Side-chain changes in a minibinder against a Streptomyces cupin

Target sequence: MSPLTPTPDHALWHRTPALSDCLTQPHIAAAFDRDALVRELEADGIEGVLHEPADRSRVVLGLHNPSMTESRVNLHALLPEHADCTWHFLSGSMRTSEAADGLHLHLAASDTVWLTTTT

Starting binder sequence: SEAEDEAMFDAFLVLQDYIMQNFGEEAEVSQREQSRAGARLHAELARLRREGAGPEAMREAFRRFIREVGLERYREELERAFEEYLRELERIAQ

In silico complex, binder last:
Amino acid sequence: MSPLTPTPDHALWHRTPALSDCLTQPHIAAAFDRDALVRELEADGIEGVLHEPADRSRVVLGLHNPSMTESRVNLHALLPEHADCTWHFLSGSMRTSEAADGLHLHLAASDTVWLTTTT
Amino acid sequence: SEAEDEAMFDAFLVLQDYIMQNFGEEAEVSQREQSRAGARLHAELARLRREGAGPEAMREAFRRFIREVGLERYREELERAFEEYLRELERIAQ
């Protein structure tokens, strides 16, 4: 019997319907196919999940701030292998700042954002 | 073609980033609702392109989006940005 492990609270934000309209786009939906890779991330108190389609054509990144205060993450530091990609918002708050060390994303308390890439 | 569809989506993401980064806090709906409205707008624009509709139909779809998210006071600036998107679509068709 395969146990159904209860999803932790941070994992539940993965399943919000925030992306439902975006999943009609084939390039976004591919990142959620069964053969896509899912990689959990964490940096600076921000929880993340990266969905990589099998052909690696376009990734989808979810980031969630579980804190009760605003937090910040440097996207280039979090995913240096994607530092030469351009990040685009799919859902959530759109607060960014640029610094010498990369693009910083600001997340409000308990907020979630979803992003994708172009090259 | 699929390459054209992908290029159109990339052009739309550039437009959406611009709108959400520069006007997202000015809208009458949350940024999450703005991005949902944006995804529906792209789906409509892609349909209109496949059906061979002209650019005025696409402009009207964008005007509906502006009204939906409550950004009408910025209409002129938003329409200028949308015209750049339409020019990019013409380049993709070349």
């Amino acid at each position: 019997m395969s146990p159904l492990t209860p999803t932790p609270d941070h994992a539940l934000w993965h399943r919000t319907p925030a992306l439902s309209d975006c999943l009609t786009q084939p390039h976004i939906a591919a990142a959620f196919d069964r053969d896509a890779l899912v990689r959990e991330l964490e940096a600076d108190g921000i929880e993340g999940v990266l969905h990589e389609p099998a052909d690696r054509s376009r990734v989808v990144l979810g980031l969630h701030n579980p804190s009760m205060t605003e937090s910040r993450v440097n996207l280039h530091a979090l995913l240096p292998e994607h530092a030469d990609c351009t990040w685009h918002f799919l859902s959530g708050s759109m607060r960014t700042s640029e610094a010498a060390d990369g693009l910083h994303l600001h997340l409000a308390a308990s907020d979630t954002v979803w992003l994708t890439t172009t090259t | 073609s699929e390459a054209e569809d992908e290029a159109m989506f990339d052009a739309f993401l550039v437009l959406q980033d611009y709108i959400m980064q520069n006007f997202g806090e000015e809208a009458e709906v949350s940024q999450r609702e703005q991005s949902r409205a944006g995804a529906r707008l792209h789906a409509e624009l892609a349909r209109l392109r496949r059906e061979g509709a002209g650019p005025e139909a696409m402009r009207e779809a964008f005007r509906r989006f502006i009204r939906e998210v409550g950004l009408e006071r910025y209409r002129e600036e938003l329409e200028r940005a949308f015209e750049e998107y339409l020019r990019e679509l013409e380049r993709i068709a070349q």

The 94-residue minibinder meets the cupin with two helices. In helix 1, F9 sits among target Q25, H27, I28 and R58, while E6 and D10 form salt bridges with target R58, and L13 and D17 contact target H88. Helix 2 spans the target's L90–M94 stretch and its surface around A18, D21 and Q25. All structures and outcomes here come from computation, and none has been measured.

The first candidate, R32E+S35N+H42Q, improves predicted affinity. Position 32 gives up a salt bridge with target D111 and now grazes P17. N35 stays against target S91 but hydrogen-bonds to the backbone of G92 instead of L90, and Q42 keeps the histidine's bond to target Q25. Binder Q31 also shifts its backbone bond from target M94 to G92. No single mutation can be credited, and all three are carried forward.

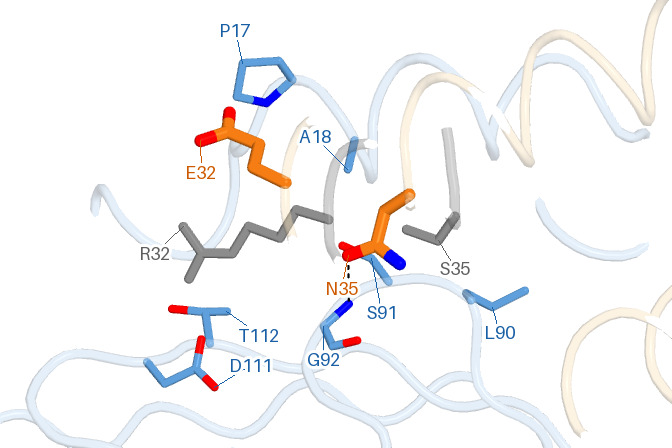
Binder S35N and R32E near target P17, L90, S91, G92 and D111, with old side chains gray, new ones orange and target residues blue. These views use one predicted model apiece and draw its polar contacts as dashes; the text goes by what most predictions agree on, which may be fewer bonds.

With V14T+A43Q, the design is predicted to be a stronger binder. Position 14 only brushes target H88 before and after. Where alanine scarcely reached target Q25, the longer Q43 hydrogen-bonds to T24 and the backbone of D21. These bonds plausibly explain the gain, although A43Q is not tested alone. This becomes the best design so far.

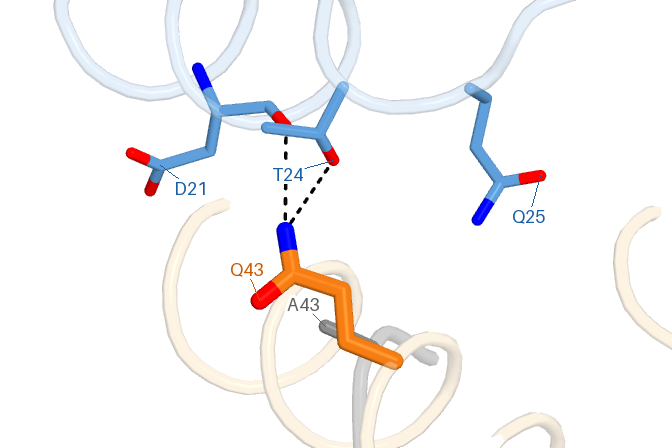
Binder A43Q beside target D21, T24 and Q25.

For E6D+F9I+Q21E, modelled binding deteriorates sharply, and the binder cannot be placed reliably. The mutations shorten the acid that pairs with target R58, remove the ring beside H27 and I28, and put a charge where binder Q21 touches target M94. Any of these could contribute.

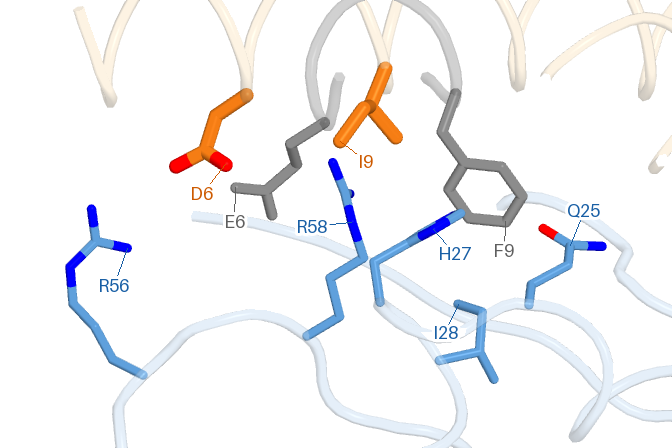
Binder F9I and E6D with target Q25, H27, I28 and R58.

Predicted binding after E6K+D17E+E32L is far worse than that of the best design so far, with no dependable pose. Lysine may be repelled by target R58, the partner of binder E6. Lengthening D17 could also upset its hydrogen bonds to target H88 and the F89 backbone, while L32 replaces an acid resting against target P17.

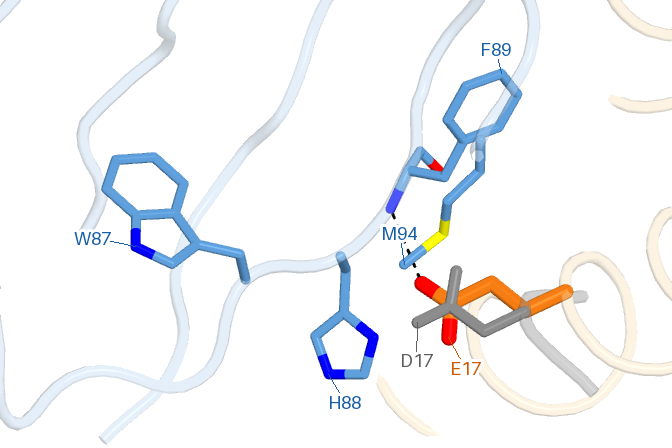
Binder D17E with target W87, H88, F89 and M94.

After E2D+F9L, the binder is expected to hold the target more loosely. Position 2 remains at the fringe of target H27. L9 keeps contact with target I28 but loses Q25, H27 and R58, suggesting that leucine cannot cover the surface the ring does.

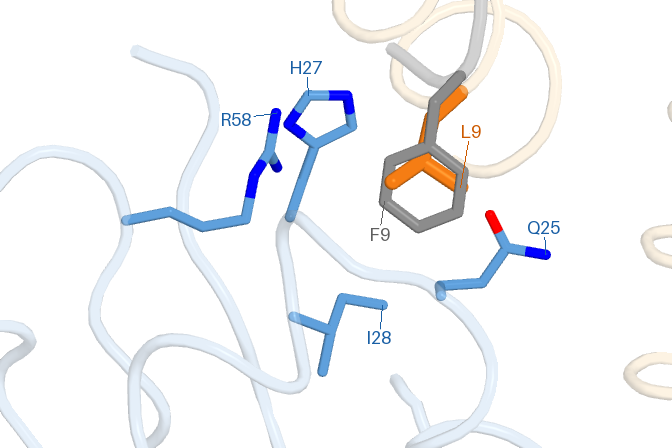
Binder F9L among target Q25, H27, I28 and R58.

Under F9L alone, computed affinity falls steeply. Leucine again reaches only target I28, and binder R36 loses its salt bridge with target D21. A new hydrogen bond from binder D10 to target T118 does not compensate. This isolates the value of phenylalanine, though the contacts do not clearly explain why the loss is milder with E2D present.

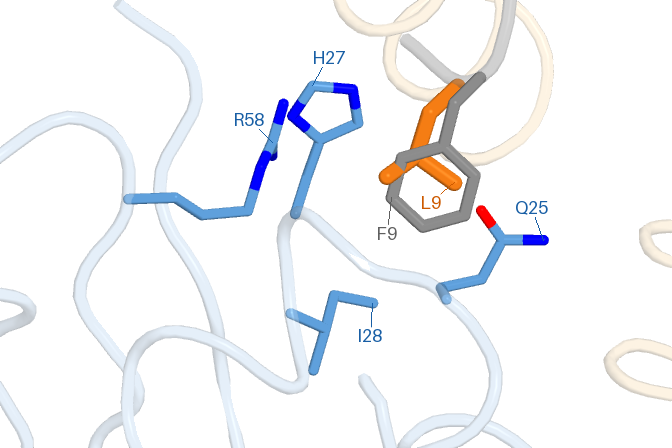
Binder F9L, as a single mutation, with target Q25, H27, I28 and R58.

The pair E2D+D5E weakens predicted affinity. Both helix 1 positions keep their negative charge and their marginal contact with target H27, so the contacts offer no explanation.

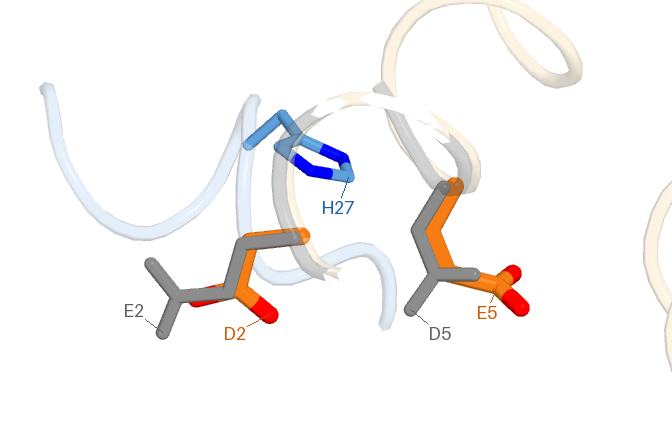
Binder E2D and D5E near target H27.

Swapping in F9I+L13F gives a much weaker binder in the model, with no trustworthy placement. Isoleucine removes the ring from the patch around target H27, while phenylalanine adds bulk where L13 meets target H88. Lost packing and crowding are both possible causes.

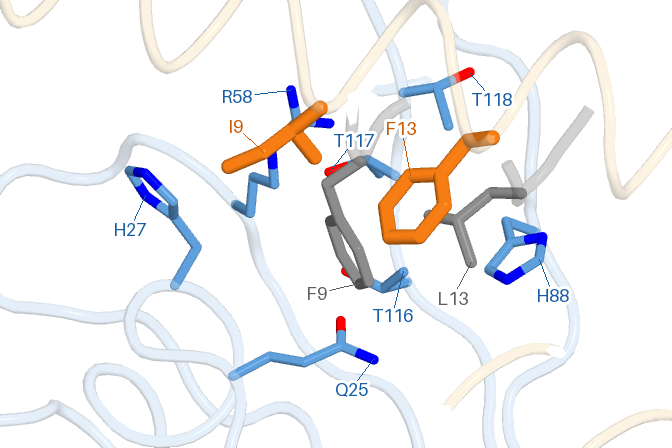
Binder L13F and F9I with target Q25, H27, R58, H88 and T116–T118.

With D5E alone, predicted binding deteriorates greatly. Either acid merely skims target H27, leaving the loss unexplained. As with F9L, the penalty is larger without E2D, which is never tested by itself.

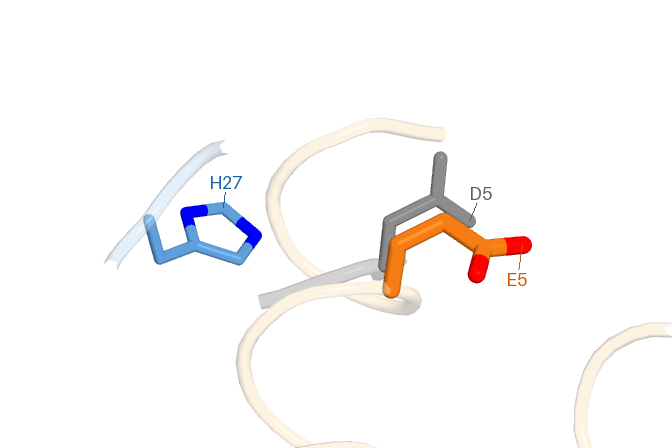
Binder D5E beside target H27.

Modelled binding after T14H+D17W is much poorer than that of the best design so far, and the pose is uncertain. Both mutations enlarge side chains near target H88. Tryptophan probably cannot reproduce the bonds that the compact D17 makes to that histidine and the F89 backbone, but H14 may share responsibility.

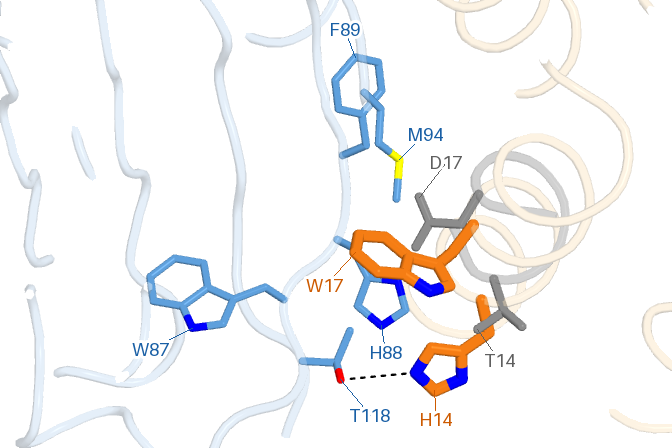
Binder D17W and T14H with target W87, H88, F89, M94 and T118.

After E2Q+M20A, the predicted grip is looser. Q2 loses the faint contact with target H27, and A20 still touches target M94, though with a smaller side chain. In helix 2, N35 loses its bond to the target G92 backbone and R36 its salt bridge with target D21, so the cost may be partly indirect.

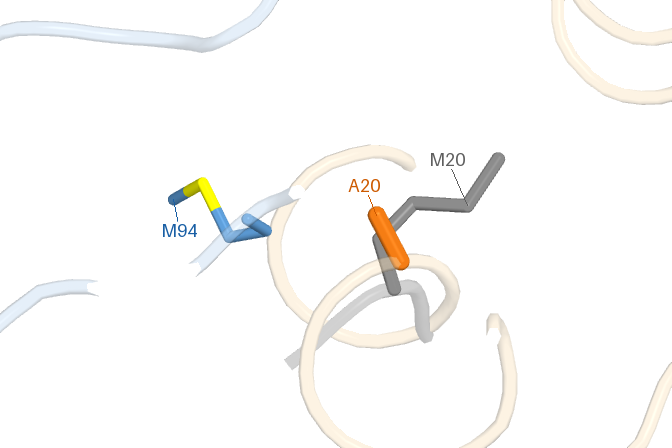
Binder M20A against target M94.

Under E2I+D5M+Q16H, expected affinity drops a long way, and no reliable complex emerges. Nonpolar residues replace the acids near target H27, and a less flexible ring replaces the glutamine that bonds to the target F89 backbone. Their effects cannot be separated.

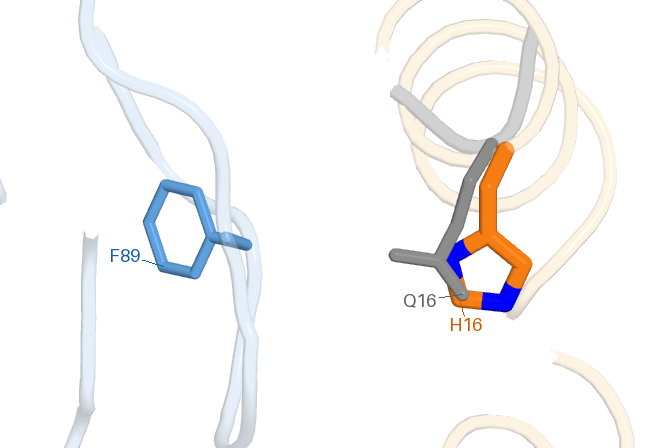
Binder Q16H next to target F89.

The candidate Q31L+N35L+R36K greatly weakens predicted affinity and leaves the binder's position unresolved. Leucine side chains cannot make the hydrogen bonds that Q31 and N35 form with the target G92 backbone. Lysine keeps the charge of R36 but may not match its combination of contact with target P17 and A18 and a salt bridge to D21.

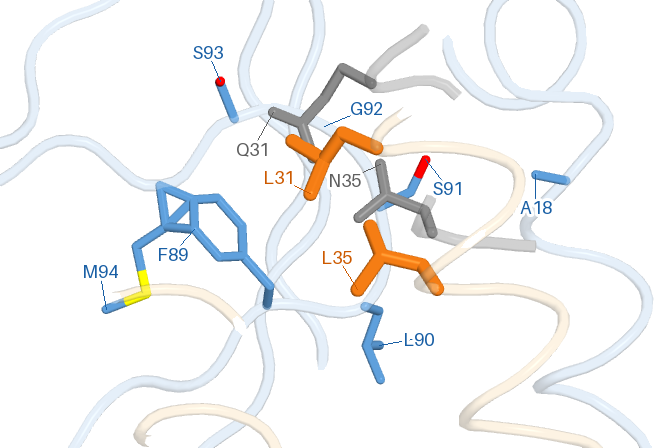
Binder N35L and Q31L with target A18 and F89–M94.

With N35F, the model yields a stronger binder. Asparagine touched target A18 and S91 and bonded to the G92 backbone, whereas the ring lies along target F89, L90 and S91. Binder Q31 regains its bond to the target M94 backbone and E32 gains one to target T16, while binder Q16 and D17 lose theirs to the F89 backbone. Broad packing against the strand appears to outweigh the lost bonds, and F35 is carried forward.

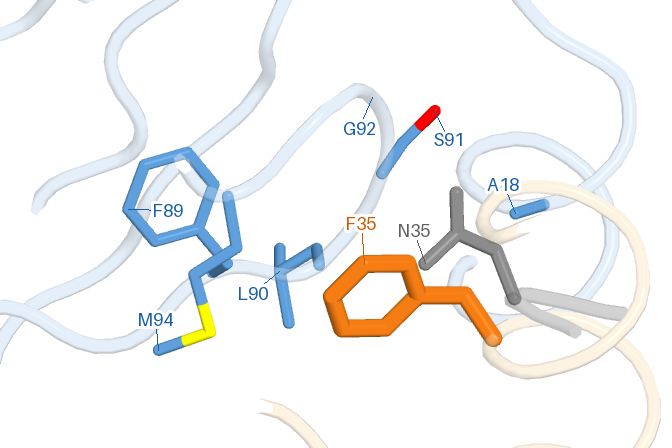
Binder N35F with target A18, F89–G92 and M94.

For F9S+D10L+R36Y, computed binding worsens severely, without a credible pose. The mutations remove the ring at position 9 along with the charges that pair binder D10 with target R58 and binder R36 with target D21. Both helices therefore probably lose support.

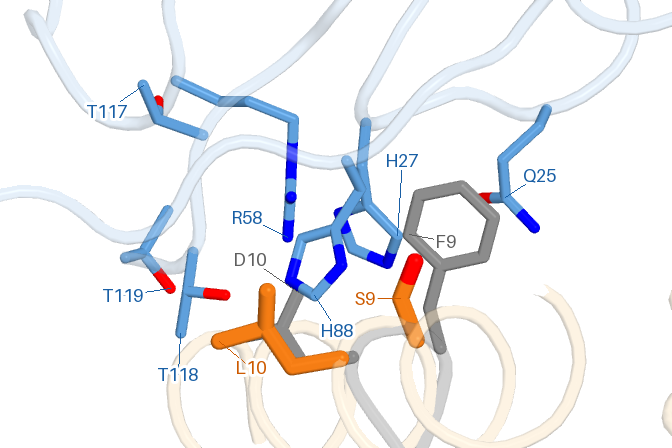
Binder F9S and D10L, laid onto the earlier design's pose, with target Q25, H27, R58, H88 and T117–T119.

Predicted binding after Q43E is on par with that of the best design so far. Glutamate keeps the hydrogen bond to target T24 but, lacking an amide donor, loses the one to the D21 backbone. That bond seems dispensable, and Q43 is retained.

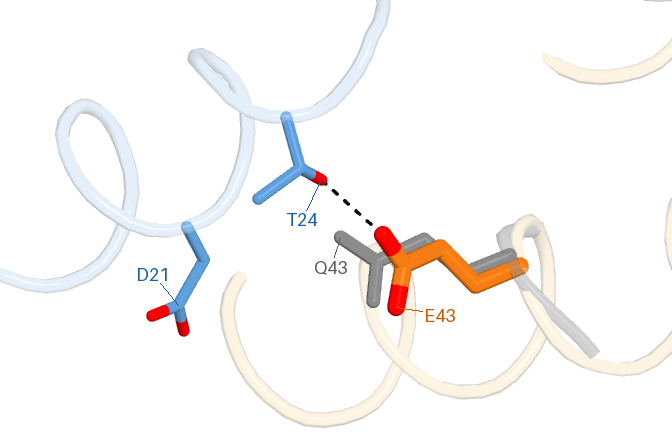
Binder Q43E with target D21 and T24.

After A39N, the binder is expected to hold on about as tightly as before. Asparagine preserves alanine's contact with target D21 and adds a bond to its backbone, but binder Q43 loses its own bond to that backbone. The exchange may simply cancel out, and A39 stays.

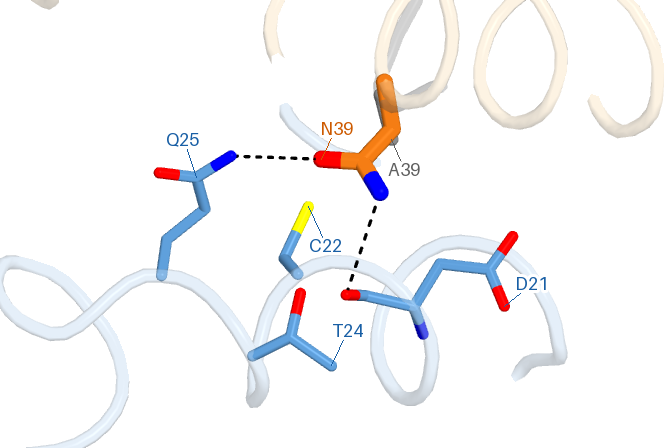
Binder A39N with target D21, C22, T24 and Q25.

Under F9I+R36L, modelled affinity declines sharply. I9 retains only target H27 from the ring's contacts. L36 touches target A18 and D21 but cannot form a salt bridge, and binder Q31 and E32 lose hydrogen bonds nearby. Both mutations plausibly contribute.

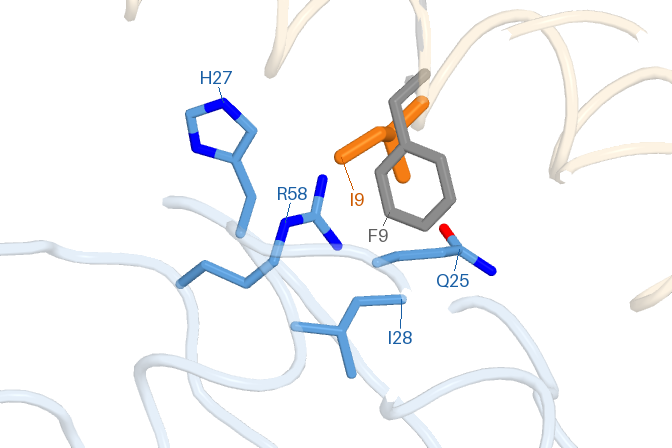
Binder F9I with target Q25, H27, I28 and R58.

The best design overall carries V14T+R32E+S35F+H42Q+A43Q. It is predicted to bind far better than the starting design, with a confidently modelled interface.

Final binder sequence: SEAEDEAMFDAFLTLQDYIMQNFGEEAEVSQEEQFRAGARLQQELARLRREGAGPEAMREAFRRFIREVGLERYREELERAFEEYLRELERIAQ

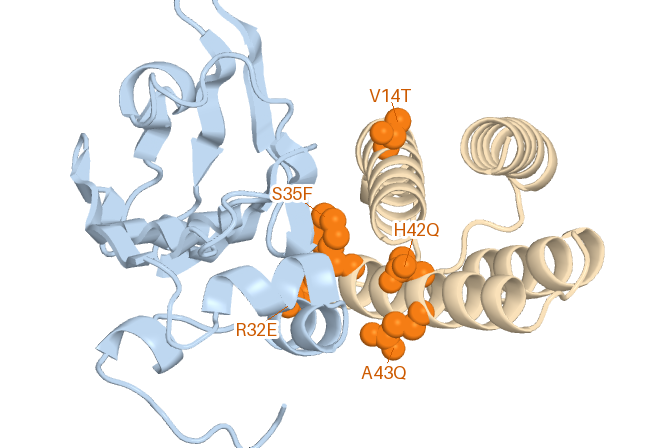
The final complex, with the target pale blue, the binder pale orange and side chains that differ from the start as orange spheres.

The predictions favor an aromatic residue on each binder helix: F9 against target Q25, H27, I28 and R58, and F35 along target F89–S91. Single mutations support both. They also favor keeping acidic E6 and D10 by target R58, L13 and the short acid D17 at target H88, and R36 opposite target D21, although changes to these come only in combinations.

Polar side chains complete helix 2 of the binder, with Q31 bonding to the target M94 backbone, E32 to target T16 and S91, and Q42 to target Q25. Position 43 accepts glutamine or glutamate toward target T24, and position 39 accepts alanine or asparagine. The predictions argue against smaller side chains at binder position 9 and, less directly, against removing the charges that face target R58 and D21 or adding bulk around target H88. They also disfavor D5E, which lowers computed affinity even though that binder position hardly meets the target.